Biochemist: How does a small protein grip a surface that offers exposed hydrophobic side chains, a strand's backbone and scattered charges? That is the problem on this MBL fold metallo-hydrolase from Spirochaetota.

Target: MKIYFHLNIHGFSNTYIVTNEETMQAIIIDPGVITNNMIQQIERGPYNLTACLITHNHTTHLQGLSTLRKIYNPKIYAADYEVAGVDTVVIKGDGVIRIAGFSVGYMSIPGHSSDSMVFKIGRVMFTGDTLTAGSYGSTNNTYAERTLASNIKLKLLSQQDDIEVLPGHGPPTTVGVEKQFNIKIQYD

Starting minibinder: MAEEFIEALKAQLKKFPGISDEAIELYILIFRWRVLGDEKAKREAEEKLAEKGGTFPVELSSDAFN

This is the structural model for those sequences.
Amino acid sequence: MKIYFHLNIHGFSNTYIVTNEETMQAIIIDPGVITNNMIQQIERGPYNLTACLITHNHTTHLQGLSTLRKIYNPKIYAADYEVAGVDTVVIKGDGVIRIAGFSVGYMSIPGHSSDSMVFKIGRVMFTGDTLTAGSYGSTNNTYAERTLASNIKLKLLSQQDDIEVLPGHGPPTTVGVEKQFNIKIQYD
Amino acid sequence: MAEEFIEALKAQLKKFPGISDEAIELYILIFRWRVLGDEKAKREAEEKLAEKGGTFPVELSSDAFN
């Protein structure tokens, strides 16, 4: 498995391309933008871009979706039906699904948004804005903030310390680094 | 504590084969802005990304992902 990071100037959002080197399939995660570099990277395999995963329905993570659908037309997995309407493969709750030859774990962790999802592929979690290096997603009230922080501790920071955290914004981190240094999680 | 966190993040980034110093610097600037409120770091990150055409591709492949 290879993972390609694409850091976008608009909001410093991350788009990830995950490649299956056995099947030559690819997954795109949070396509905030579609660039020539991303297209070249997919074509270089060549990879079959079969799936798009959306961590939550915010503009910085899905702004490139219409462009993506014109070029590749992947299956679109999201918790919010409005992401692609009738073309959305709606997934919610906690479970496992087979995508592009991977076992993709998914966890619903609402608080930042009602549709917030975390995806896990192998030893990597794609956390969207739920958990970021040194922070977590904004919420509308103190109850939602406490519930979000509690669910991050229970579902994400309970993972093995060396598990990679690939957020929707900012640098990659690990469960272990966030347990040690993310004081916002510890104190709320 | 913030500088210790930054050093831990740099150490994790350096484990990715082929990661450039430029990619590490850019992610740390974004961290300083997001967590420490460093507006100078934000502007510096925007300037670096603009020089790259508005996106920065980072290829990461590692057995740590399997």

Structural biologist: The binder uses three helices and a strand that pairs with the target's. All structures and outcomes here are model predictions, untested by experiment. Each trial alters the best design so far, and only improvements carry forward.

Biochemist: Is Y27V/A45L likely to make the binder stickier?

Structural biologist: No, likely much less sticky. In helix 2, valine keeps target P171 and P172 but loses tyrosine's contacts with target F5, L7 and G170 and its hydrogen bond to target N14. Helix 3's position 45 still meets target F12. Either substitution could be responsible.

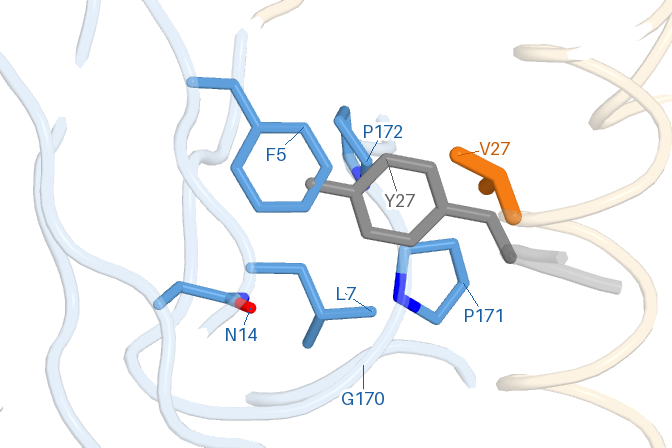
Y27V near target F5, L7, N14 and P171, with the old side chain gray, the new orange and target residues blue. The close-ups each come from a single predicted structure, whose polar contacts are dashed; the text goes by what most predictions agree on, which may be fewer bonds.

Biochemist: Evaluate the effect of F5H/Y27L on affinity.

Structural biologist: Predicted affinity increases, so both are kept. In helix 1, histidine gives up phenylalanine's contacts with target G134 and V177 but hydrogen-bonds to target E178 and the backbone of target F181, which may suit this partly polar spot. Binder L27 retains target F5, P171 and P172, so the bond to target N14 seems dispensable here.

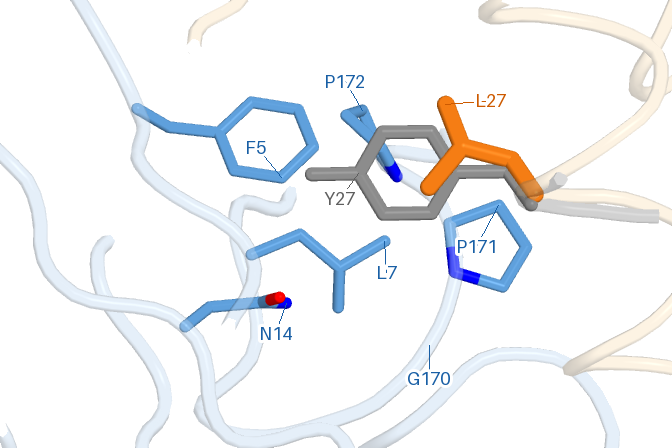
Y27L near target F5, L7, N14, P171 and P172.

Biochemist: Does F56Q/S61P bind less well than the best design so far?

Structural biologist: Yes, less well in the model. Strand position 56 loses its backbone hydrogen bond with target L7, and loop position 61 its faint contact with target K2 and I3. Disturbed strand pairing is a plausible cause.

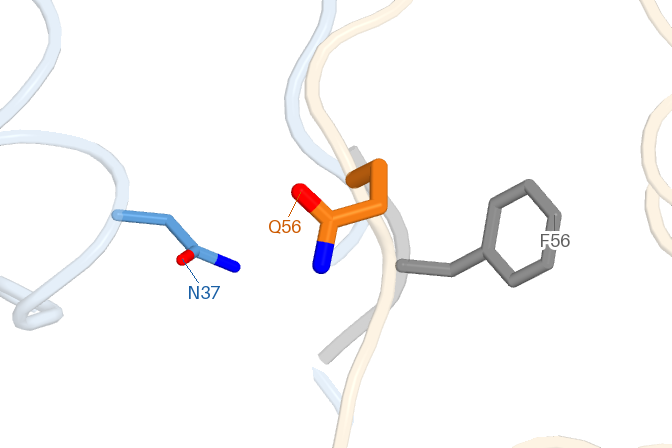
F56Q near target N37, with the old binder overlaid on the new pose.

Biochemist: Would Q12S/E46P disrupt binding?

Structural biologist: Yes, predicted binding suffers. Helix 1's glutamine rests against target T174 and V177, whereas the shorter serine only grazes the surface. Proline still meets target F12 but may distort helix 3, since binder I30, K42 and A45 all lose that ring.

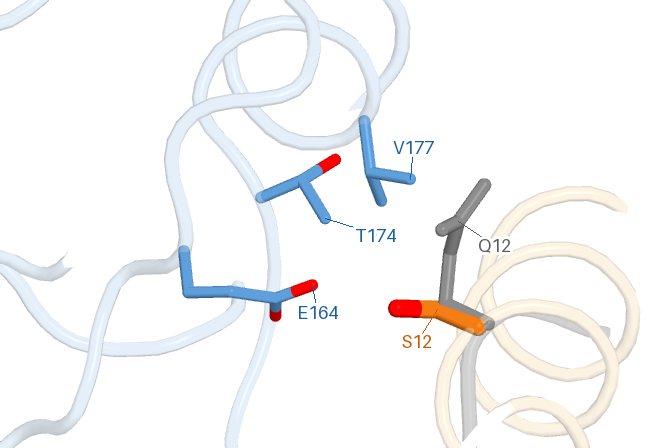
Q12S near target E164, T174 and V177.

Biochemist: What would you expect F31A/L49F to do to binding strength?

Structural biologist: Probably weaken it greatly. In helix 2, alanine keeps target P171 but loses target A133, perhaps leaving a gap. In helix 3, phenylalanine adds target N8 to leucine's partners, target L7, I9 and F12, though its bulk could crowd them.

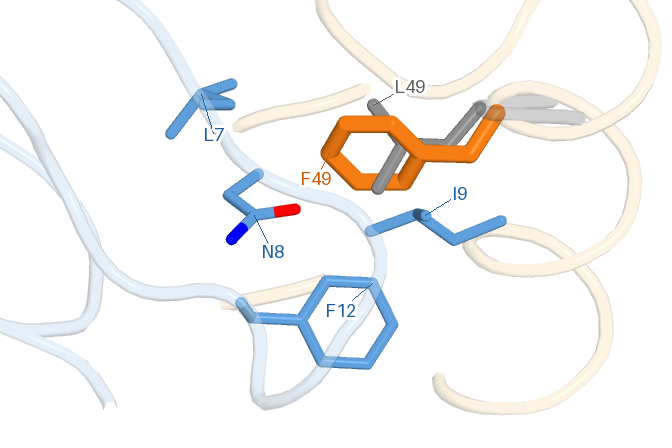
L49F near target L7, N8, I9 and F12.

Biochemist: What's the verdict on W33Y/R34L?

Structural biologist: Neutral, with predicted binding unchanged. These helix 2 positions still touch target F12 and H169, respectively. A smaller aromatic ring and an uncharged chain apparently suffice.

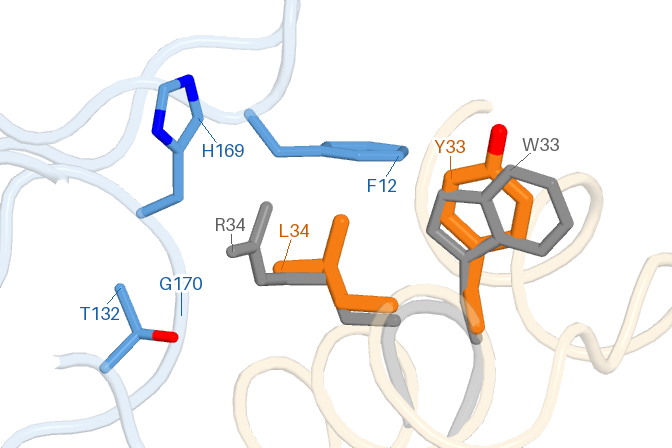
R34L and W33Y near target F12 and H169.

Biochemist: Is L9F/E59D likely to make it stickier?

Structural biologist: No, likely unchanged. Helix 1's position 9 trades target A133 and T173 for target P171, another nonpolar contact. On the strand, the shorter acid still reaches target Y4.

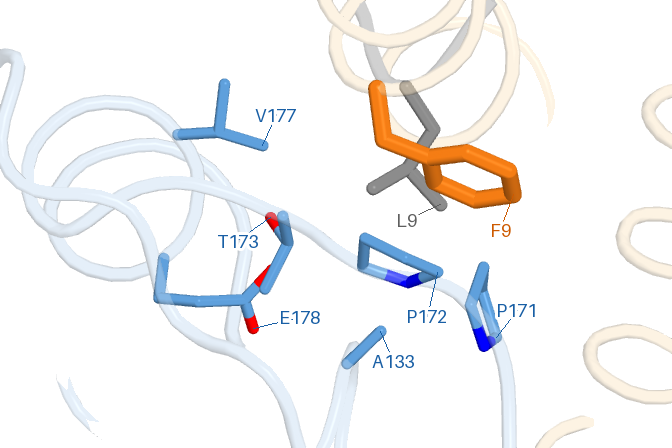
L9F near target A133, P171 and T173.

Biochemist: How does T55V/F56L affect affinity?

Structural biologist: No discernible effect is predicted. On the strand, valine keeps target T35 and adds target V33. Leucine preserves the backbone bond with target L7, suggesting that position 56 needs no aromatic ring.

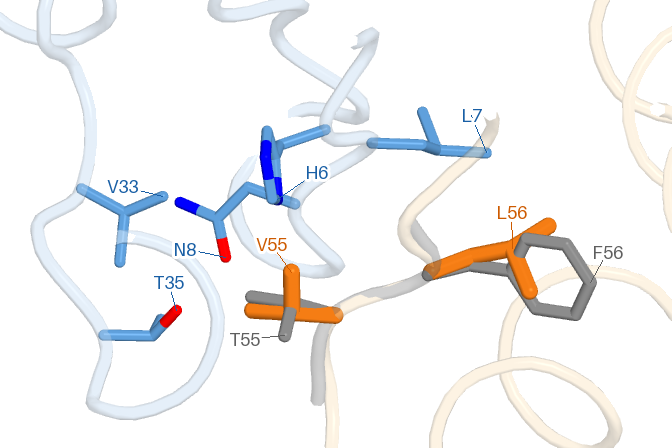
T55V and F56L near target L7, V33 and T35.

Biochemist: Does A45L/A50F bind less well?

Structural biologist: Yes, it is predicted to. These helix 3 positions still meet target F12 and skim target I9, respectively, but binder L26 loses target L7 and binder I30 loses target F12. Added bulk may displace helix 2. Both trials containing A45L fare poorly, though neither isolates it.

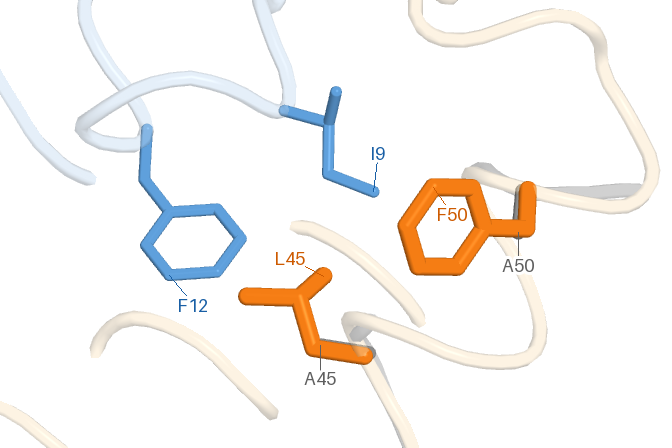
A45L and A50F near target I9 and F12.

Biochemist: Would L26R/F31L disrupt binding?

Structural biologist: Yes, severely in the model. In helix 2, charged arginine abandons the hydrophobic contact with target L7. Leucine at 31 keeps target A133 and P171, though it may fill that space less well than a ring. Both could contribute.

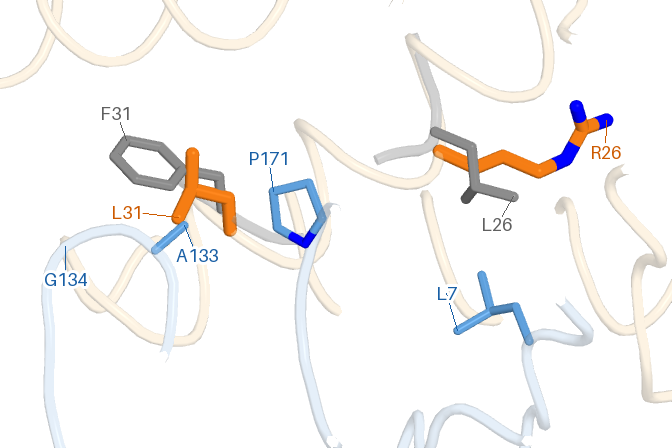
F31L and L26R near target L7, A133 and P171.

Biochemist: What should L27V/P57K do to binding, if anything?

Structural biologist: Probably nothing. Valine loses target P172 but holds target F5 and P171, while the strand's new lysine leans on target H6. Valine at 27 is tolerable here, so its size alone is unlikely to explain the first trial.

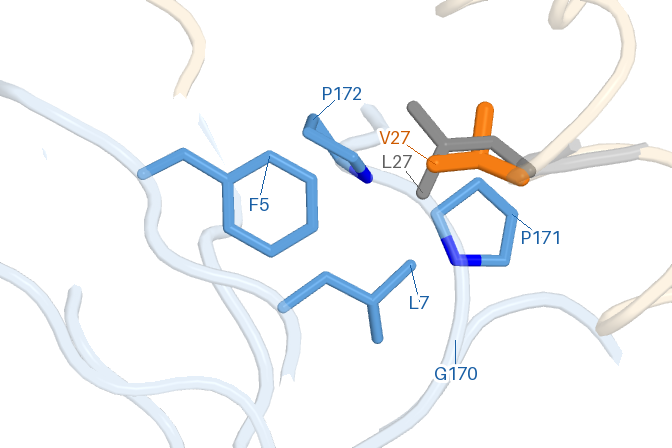
L27V near target F5, P171 and P172.

Biochemist: And the verdict on W33Y/E59P?

Structural biologist: Neutral, by prediction. Tyrosine again preserves the contact with target F12. Proline on the strand lets go of target Y4, so that contact seems to matter little.

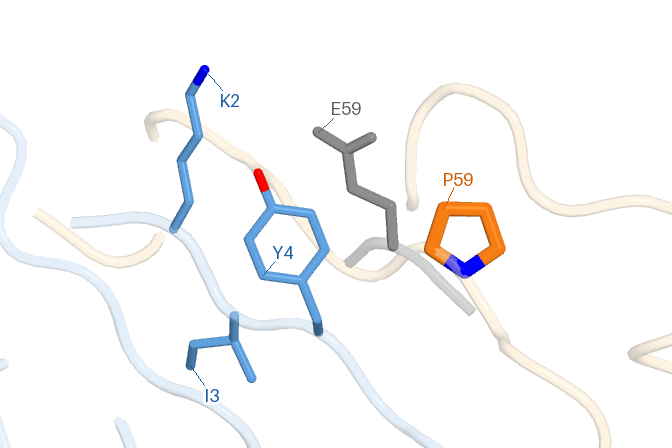
E59P near target K2, I3 and Y4.

Biochemist: Is I30V/S61T likely to be stickier?

Structural biologist: No, likely the same. Helix 2's shorter valine loses target L7 but keeps target F12, and the loop's threonine only brushes target K2. Both largely preserve the original chemistry.

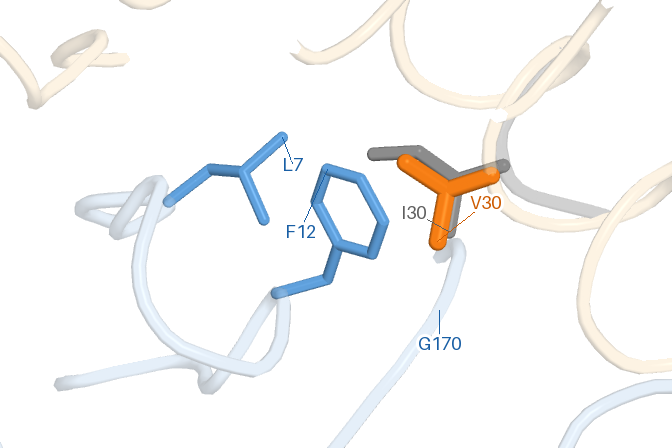
I30V near target L7 and F12.

Biochemist: Evaluate L13K/A50G for affinity.

Structural biologist: Predicted affinity decreases. Lysine in helix 1 loses leucine's nonpolar contact with target P172, and a new salt bridge from binder K15 to target E164 does not make up the deficit. Glycine still skims target I9 but could loosen helix 3.

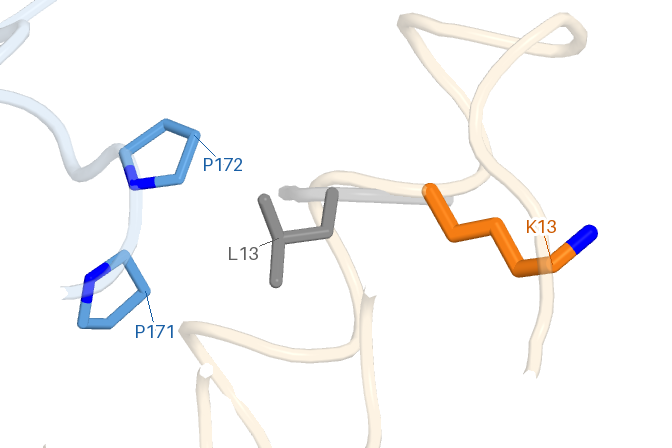
L13K near target P171 and P172.

Biochemist: Does V58Y/L60D bind less well?

Structural biologist: Yes, far less well in the prediction. Strand position 58 and loop position 60 lose their backbone bonds with target F5 and I3, although tyrosine touches target F5 and P172. Aspartate also forfeits leucine's contacts with target I3, F5 and L166, a greasy patch probably hostile to charge.

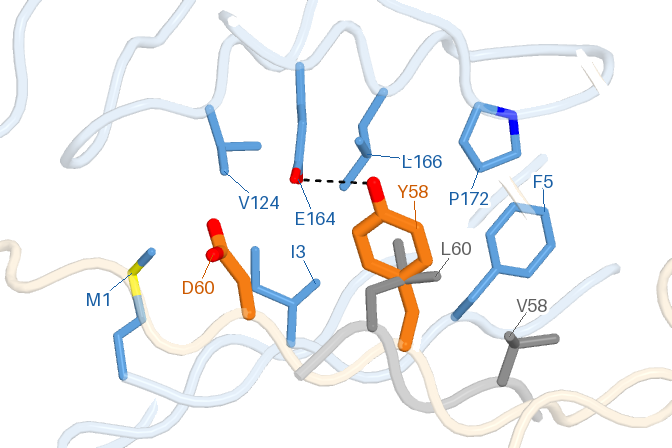
V58Y and L60D near target I3, F5, L166 and P172, with the old binder overlaid on the new pose.

Biochemist: Would P57S/A64R disrupt binding?

Structural biologist: No, it enhances predicted binding, and both are kept. Where the strand's proline made only glancing contact, serine touches target H6 and hydrogen-bonds to target N37. In the loop, alanine hardly reached target R123, whereas arginine forms a salt bridge with target E164. Either new polar pairing could explain the gain.

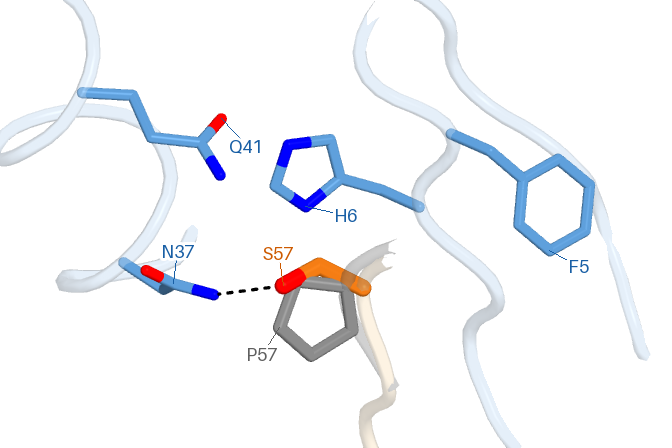
P57S near target F5, H6 and N37.

Biochemist: Which design comes out best?

Structural biologist: The one carrying F5H/Y27L/P57S/A64R, which has a confidently modelled interface and is predicted to bind better than the start.

Final design: MAEEHIEALKAQLKKFPGISDEAIELLILIFRWRVLGDEKAKREAEEKLAEKGGTFSVELSSDRFN

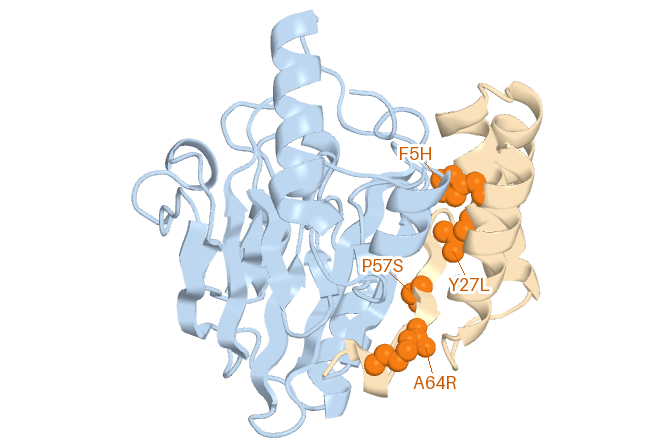
The final complex, target pale blue and binder pale orange, with side chains that differ from the start as orange spheres.

Biochemist: So what does this target want from a binder?

Structural biologist: The predictions favor a hydrophobic core with well-placed polar partners, though paired substitutions leave individual credit uncertain. Keep nonpolar side chains at binder 13, 26, 27, 30, 31, 49 and 60, covering target I3, F5, L7, F12, P171 and P172, with phenylalanine the safest choice at 31. Preserve the backbone bonds from binder 56, 58 and 60 to target L7, F5 and I3.

Around that core, they favor binder H5 facing target E178, binder Q12 against target T174 and V177, binder S57 facing target N37, and binder R64 facing target E164. Binder positions 9, 33, 34, 55 and 59 look tolerant. Avoid charges at binder 13, 26 and 60, extra bulk at 45, 49 and 58, and proline or glycine in helix 3.